Client: The target is a Nitrospira protein containing a transcriptional coactivator p15 (PC4) C-terminal domain. Its site is mostly helical, with adjoining strand and loop residues.

Target sequence: MAPQDKKPKPVTTLRCSGIKASIWKNEGMNGPFYNVTVTRSYKGQDGVWKNSESFGLADLEALLVVAQQAKLWVTERSER

Starting antibody Fv: VH: QVQLQESGPGLVKPSETLSLTCTVSGFSLSDYYLHWVRQAPGKGLEWLGVIFELVRTHYNTPFTSRLTISVDTSKNQFSLKLSSVTAADTAVYYCARSDPNLDVHWGQGTLVTVSS VL: EIVLTQSPDFQSVTPKEKVTITCRASQSILLSLHWYQQKPDQSPKLLIKHASYLESGIPSRFSGSGSGTDFTLTINSLEAEDAATYYCQQHYTSRITFGQGTKLEIK

Co-folded model of the target and the binder:
């Protein structure tokens, strides 16, 4: 019996400015597949790094960059 | 501290195989795109090929029949072999890595001269 | 194959002046463009990532702009040490390509 689960980790992380895309590998009935989560990282007033799911105008170019690179990463590992 | 260092013979005879090794430190070879790029004297940068996930390769079209890129994880190395060389293959050869964050690190380059 | 065409091939410039170098891609590459500086006998040095993001340690006189097919590197007040050859490089695919280079010399 495993009394506690290990926290899953992304297989890779992509960053541009404060924008982070995390790539997760999952096992499904038809084999492995990848999902991508995107967050904005910022340092709170308490000095602790936090994540947000909202993006201002200044974040959108960086969001495009990480999304394109995540697409490339997944595409190239799905080809064959 | 990411480092890449090219090594190999500086002189190769025509028709032989050019063989270079890039020794790395500070990162795992399996996590990155590992490139070879060359520059003929006085000319621009020419991409040769990439290896990633240790075994997946893409080669620049003119080199598909002559170029092999491979990885040896036990030695922290990736290598280039270019067969049937001519004087046109004289160049400075660079190894480089790129990653999903698109950070790029270059080796120092090594000159290879193809001459009789 | 994604072809990058730089302009000009060569430019002789006076210190303190503004310099612009362009890179045109044969197809849209979105923001997937890097700019490098290369001095004689040295490896290329990354200046600008993703069209507009300045690499750590690069002076703020360097900037990049553009998206899609048309990109610009700007040096806002040229210093003597900026004499070098400049390359654009696309990373839209893992089959990367480089522009032919732009050589800057100081008058």

Consultant: All structures here are computed, and every verdict on binding comes from a prediction about the interface, not a measurement. Numbering is sequential along each chain. Antibody residues are marked heavy or light, and unmarked ones belong to the target.

Client: The first candidate is heavy N101M + light L31H. What do those positions touch, and how does it fare?

Consultant: Heavy N101, in CDR-H3, hydrogen-bonds to the backbone of target T13 and R15. Light L31, in CDR-L1, rests against E61, L64 and V65. Predicted affinity decreases sharply, and no reliable pose emerges. Methionine cannot reproduce asparagine's side-chain hydrogen bonds, though either swap could be responsible.

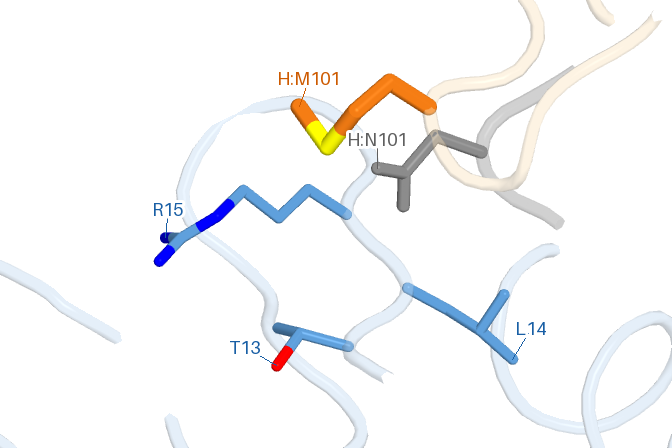
Heavy N101M is overlaid on the earlier pose near T13, L14 and R15, with the old side chain gray, the new one orange and target residues blue. Each close-up shows one of several predicted models, with close polar atoms joined by dashes; a bond that most other predictions lack is treated as absent in the text.

Client: What about heavy P100M + light Y53W?

Consultant: Heavy P100 lies against L14 and W73. Light Y53, in CDR-L2, contacts C16 and hydrogen-bonds to the A62 backbone. The calculation strongly disfavors the pair and cannot place the antibody with confidence. Losing proline may loosen CDR-H3, and tryptophan lacks tyrosine's hydroxyl.

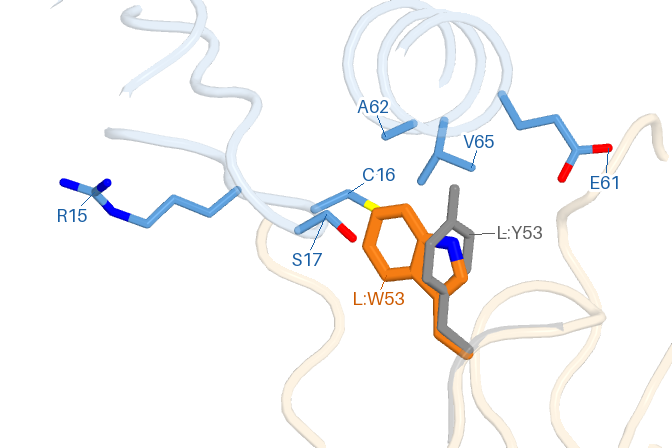
Light Y53W is overlaid on the earlier pose near target C16, A62 and V65.

Client: And light H50I + Y53H?

Consultant: Light H50 leans on V65, while light Y53 meets C16 and A62. This candidate underperforms in silico. Its pose is uncertain, but histidine may be too short to keep tyrosine's backbone bond.

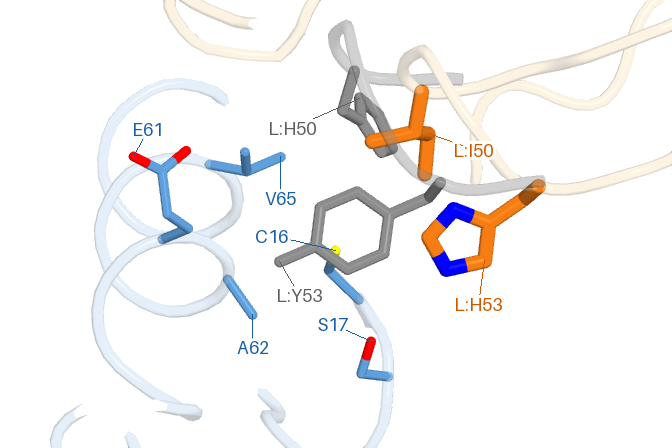
Light H50I + Y53H is shown with target C16, A62 and V65.

Client: How does light L30V + S32R do?

Consultant: In CDR-L1, light L30 sits against Q68, and light S32 grazes Q68 and Q69. The change is expected to hurt, so the starting design remains the current lead. With no dependable pose, crowding by the long arginine is only a guess.

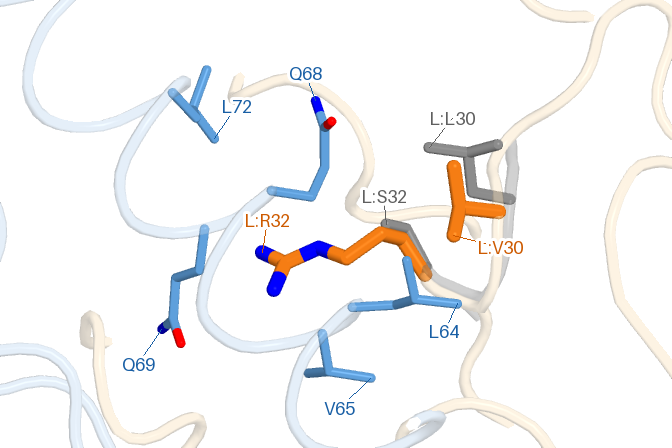
Light L30V + S32R appears beside target Q68, Q69 and L72.

Client: Next is heavy F52D + light H91D.

Consultant: Heavy F52, in CDR-H2, presses on E76 and R77. Light H91, in CDR-L3, just reaches Q69 and L72. Predicted affinity decreases greatly, and the new contacts are unresolved. Removing an aromatic surface while adding negative charge near E76 is plausibly costly.

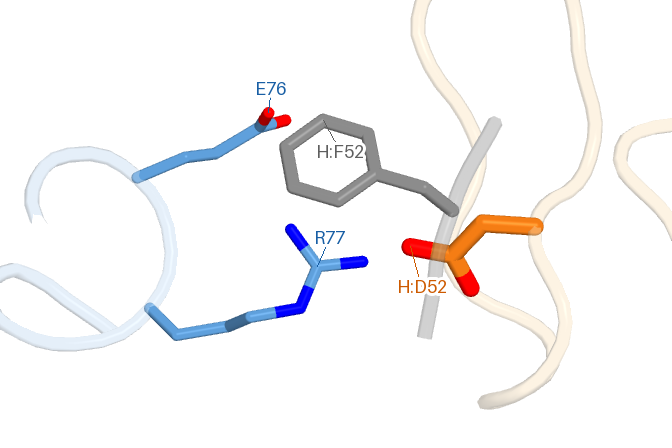
Heavy F52D is shown with target E76 and R77.

Client: What happens with light I29V + S94W?

Consultant: Light I29 has no stable target contact, and light S94, in CDR-L3, hydrogen-bonds to E76. The calculation favors this pair, which becomes the current lead. Light V29 only brushes Q68, and light W94 skims L72 and E76. Elsewhere, the backbones of heavy P100 and light L31 gain hydrogen bonds to Q69 and Q68 respectively, and heavy R56 no longer sits close to the like-charged R80. The benefit may come from this resettling.

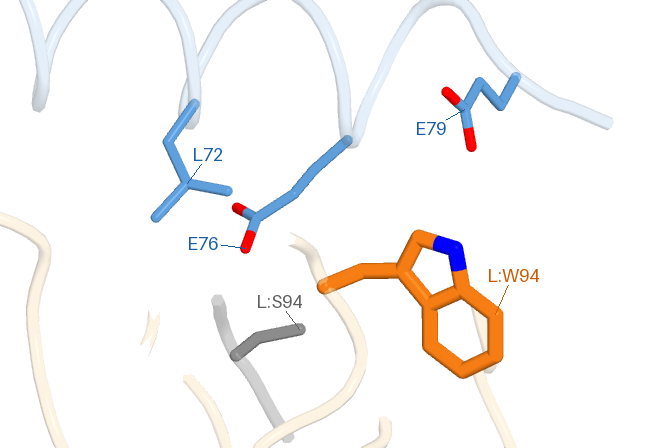
Light S94W appears beside target L72, E76 and E79.

Client: From there, heavy Y33R + light V29T?

Consultant: Heavy Y33, in CDR-H1, hydrogen-bonds to both E76 and R77, while light V29 has its faint Q68 contact. This is expected to hurt considerably. The arginine forms a salt bridge with E76, and the threonine still brushes Q68. However, the bond to R77 is gone, and heavy P100 loses Q69 and W73. One charge pair apparently cannot repay those losses.

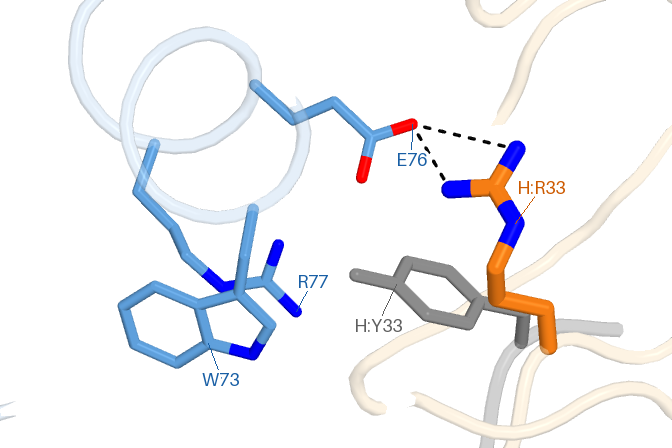
Heavy Y33R is shown with target W73, E76 and R77.

Client: How about heavy N101D + light Y53F?

Consultant: Heavy N101 bonds to the T13 and R15 backbone, and light Y53 now bonds to E61 as well as the A62 backbone. The candidate underperforms badly in silico, with no trustworthy pose. Both swaps roughly preserve shape but remove a hydrogen-bond donor, suggesting that at least one donor matters.

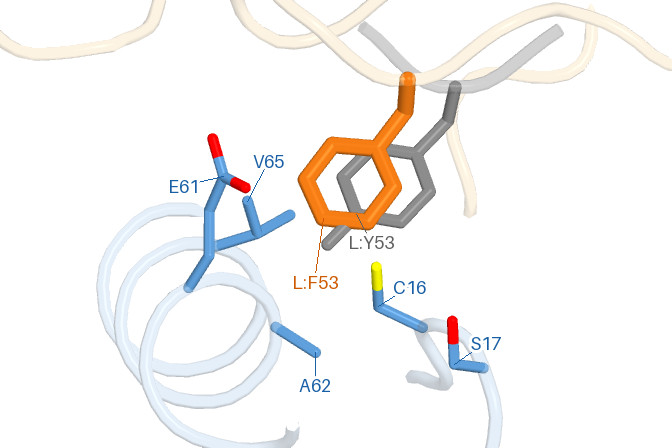
Light Y53F appears beside target C16, E61 and A62.

Client: And heavy R56K + light S32A?

Consultant: In the current lead, heavy R56 of CDR-H2 lies along R77 and bonds to its backbone, while light S32 hydrogen-bonds to Q68. Predicted affinity increases, and both swaps carry forward. The lysine has only glancing contact with R77 and R80. The alanine nestles against Q68 and bonds to it through its backbone, while light Y53 gains V65 and loses its E61 bond. A close fit at Q68 may explain the gain, but neither swap is tested alone.

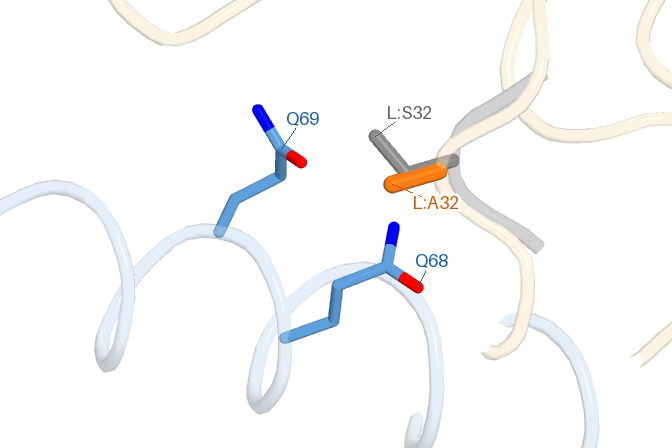
Light S32A is shown with target Q68 and Q69.

Client: What of heavy H58F + light S52K?

Consultant: Heavy H58, in CDR-H2, hydrogen-bonds to the E76 backbone, and light S52, in CDR-L2, hardly reaches E61. The pair is disfavored by the calculation. Phenylalanine rests on E76 and lysine makes a salt bridge with E61, but light A32 loses its Q68 bond, light H91 its E76 bond and light Y53 its V65 contact. Those losses may outweigh the new attraction.

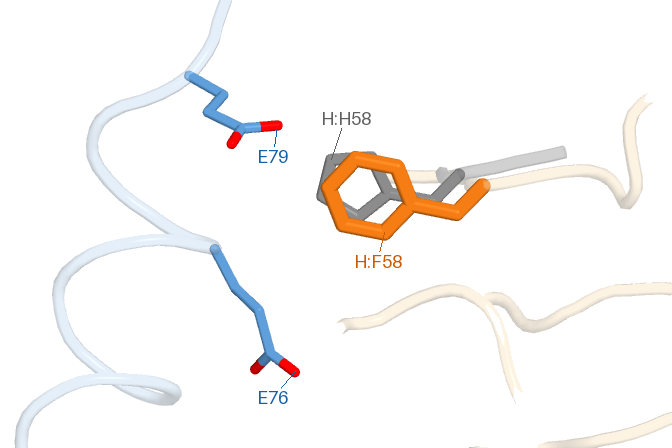
Heavy H58F appears beside target E76 and E79.

Client: Then light L30V + T93A?

Consultant: Light L30 now only skims Q68, as light T93 of CDR-L3 does L72. Predicted affinity decreases. The replacements keep those faint contacts, while heavy H58 and light H91 lose their bonds to E76. The local contacts don't explain the result, so the effect may be indirect.

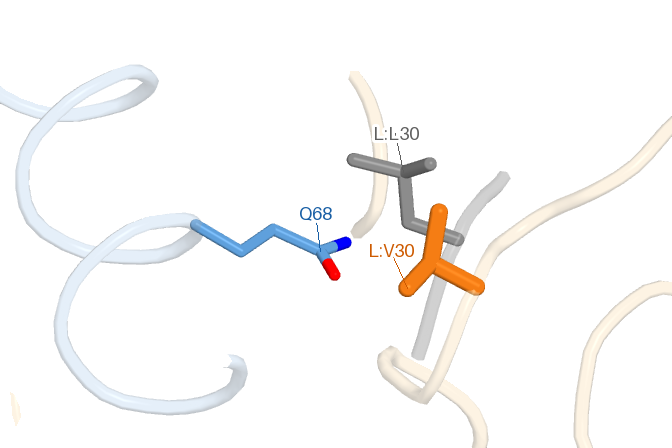
Light L30V is shown with target Q68.

Client: What does heavy Y33D + light H50A do?

Consultant: Heavy Y33 bonds to E76 and R77, and light H50 lies against V65 and Q69. The calculation heavily disfavors this candidate. Aspartate pairs with R77, and alanine keeps only V65. Heavy P100 also loses W73, and heavy N101 its T13 bond. Tyrosine may suit these oppositely charged neighbors because it engages both, whereas each charged replacement pairs with just one.

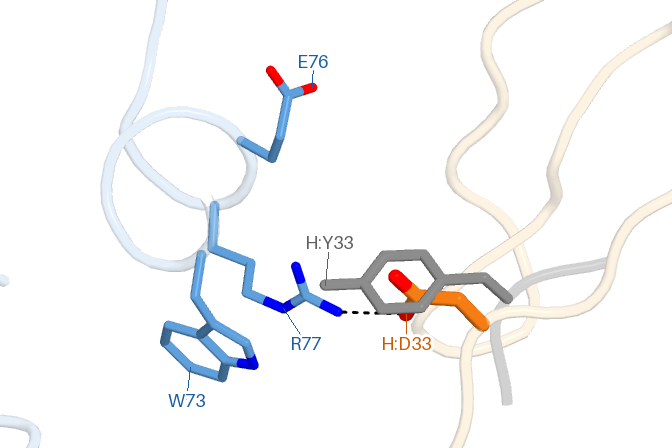
Heavy Y33D appears beside target W73, E76 and R77.

Client: And light A32M + Y53W?

Consultant: Light A32 fits against Q68, and light Y53 contacts C16, E61, V65 and the A62 backbone. Predicted affinity decreases steeply, leaving no convincing pose. Either larger side chain may crowd the helix. The tryptophan has now featured in two large setbacks, though always with a partner swap.

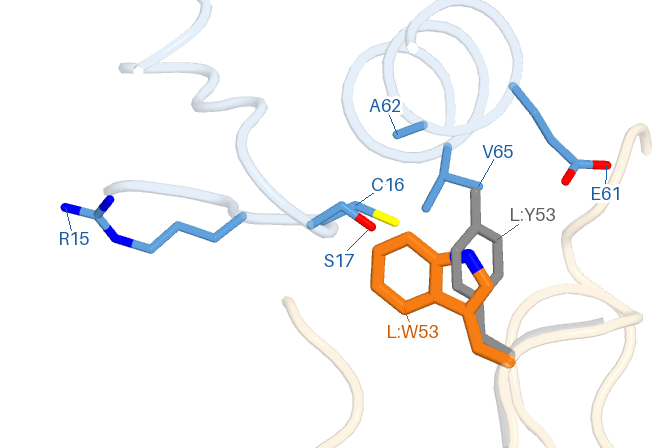
Light Y53W is overlaid on the earlier pose near target C16, E61, A62 and V65.

Client: How does heavy H58F + light W94S fare?

Consultant: Heavy H58 bonds to the E76 backbone, and light W94 now bonds to E79. This pair outperforms the current lead in silico and replaces it. Phenylalanine spreads across E76 and E79, while the restored serine keeps a hydrogen bond to E79. The same phenylalanine swap is disfavored alongside light S52K, so its company seems to matter. Perhaps the smaller serine lets the ring settle.

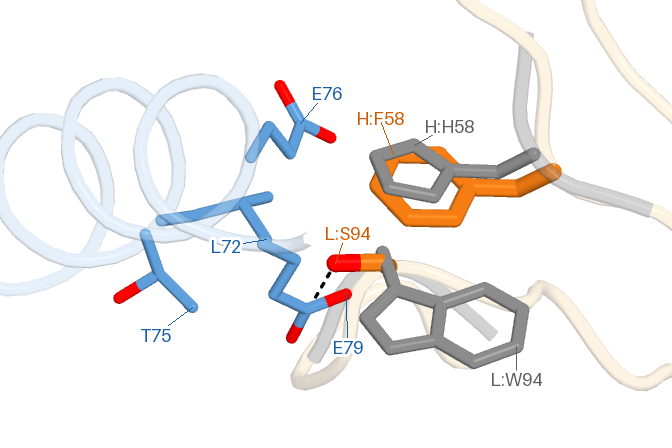
Heavy H58F + light W94S is shown with target L72, E76 and E79.

Client: What about light L31G + S94G?

Consultant: Light L31 bonds to Q68 through its backbone, and light S94 bonds to E79. The swaps are expected to hurt a great deal. Light G31 makes no lasting contact, and light G94 merely grazes L72 and E76. Heavy N101 loses its T13 bond, and light A32 its Q68 bond. Glycine may leave these loops too flexible to hold their positions.

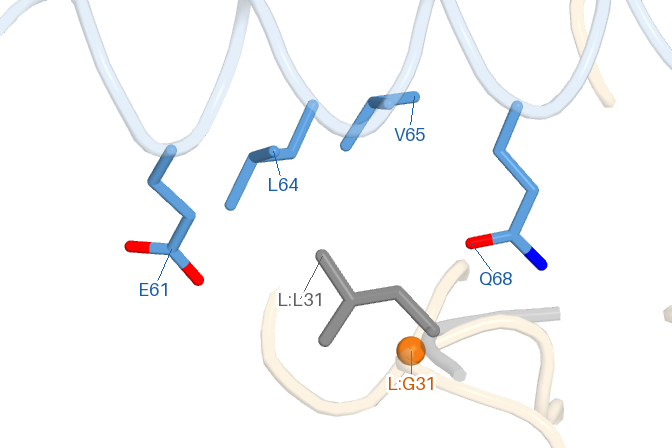
Light L31G appears beside target L64, V65 and Q68.

Client: Which design comes out best overall?

Consultant: The one carrying heavy R56K + H58F and light I29V + S32A, with light S94 restored. Its predicted binding is far better than the start's, and its interface is modelled with confidence.

Final sequence: VH: QVQLQESGPGLVKPSETLSLTCTVSGFSLSDYYLHWVRQAPGKGLEWLGVIFELVKTFYNTPFTSRLTISVDTSKNQFSLKLSSVTAADTAVYYCARSDPNLDVHWGQGTLVTVSS VL: EIVLTQSPDFQSVTPKEKVTITCRASQSVLLALHWYQQKPDQSPKLLIKHASYLESGIPSRFSGSGSGTDFTLTINSLEAEDAATYYCQQHYTSRITFGQGTKLEIK

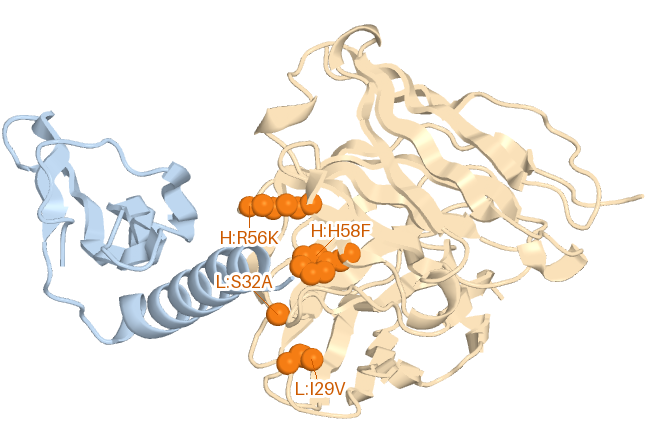
The final complex shows the target in pale blue and the antibody in pale orange, with side chains that differ from the start as orange spheres.

Client: So what does this target want from a binder?

Consultant: Since the swaps come in pairs, preferences at single positions are inferences. On the heavy chain, the predictions favor aromatics around target E76, R77 and E79: heavy Y33 for hydrogen bonds, and heavy F52 and F58 for packing. Acidic heavy E53 adds a salt bridge to R77. They also favor rigid heavy P100 against W73, and the neutral amide of heavy N101 along the T13 and R15 backbone.

On the light chain, they favor light L31 and a small light A32 offering backbone bonds to Q68. Rings cover the nearby surface, with light H50 on V65 and Q69, light H91 on L72, and light Y53 on C16 while bonding to the A62 backbone. A small, polar light S94 is enough to engage E79.

The predictions argue against charge at heavy 33, 52 and 101, bulk at light 32, replacing light Y53, and glycines at light 31 and 94 together. They favor preserving the existing hydrogen bonds and packing over adding a salt bridge at their expense.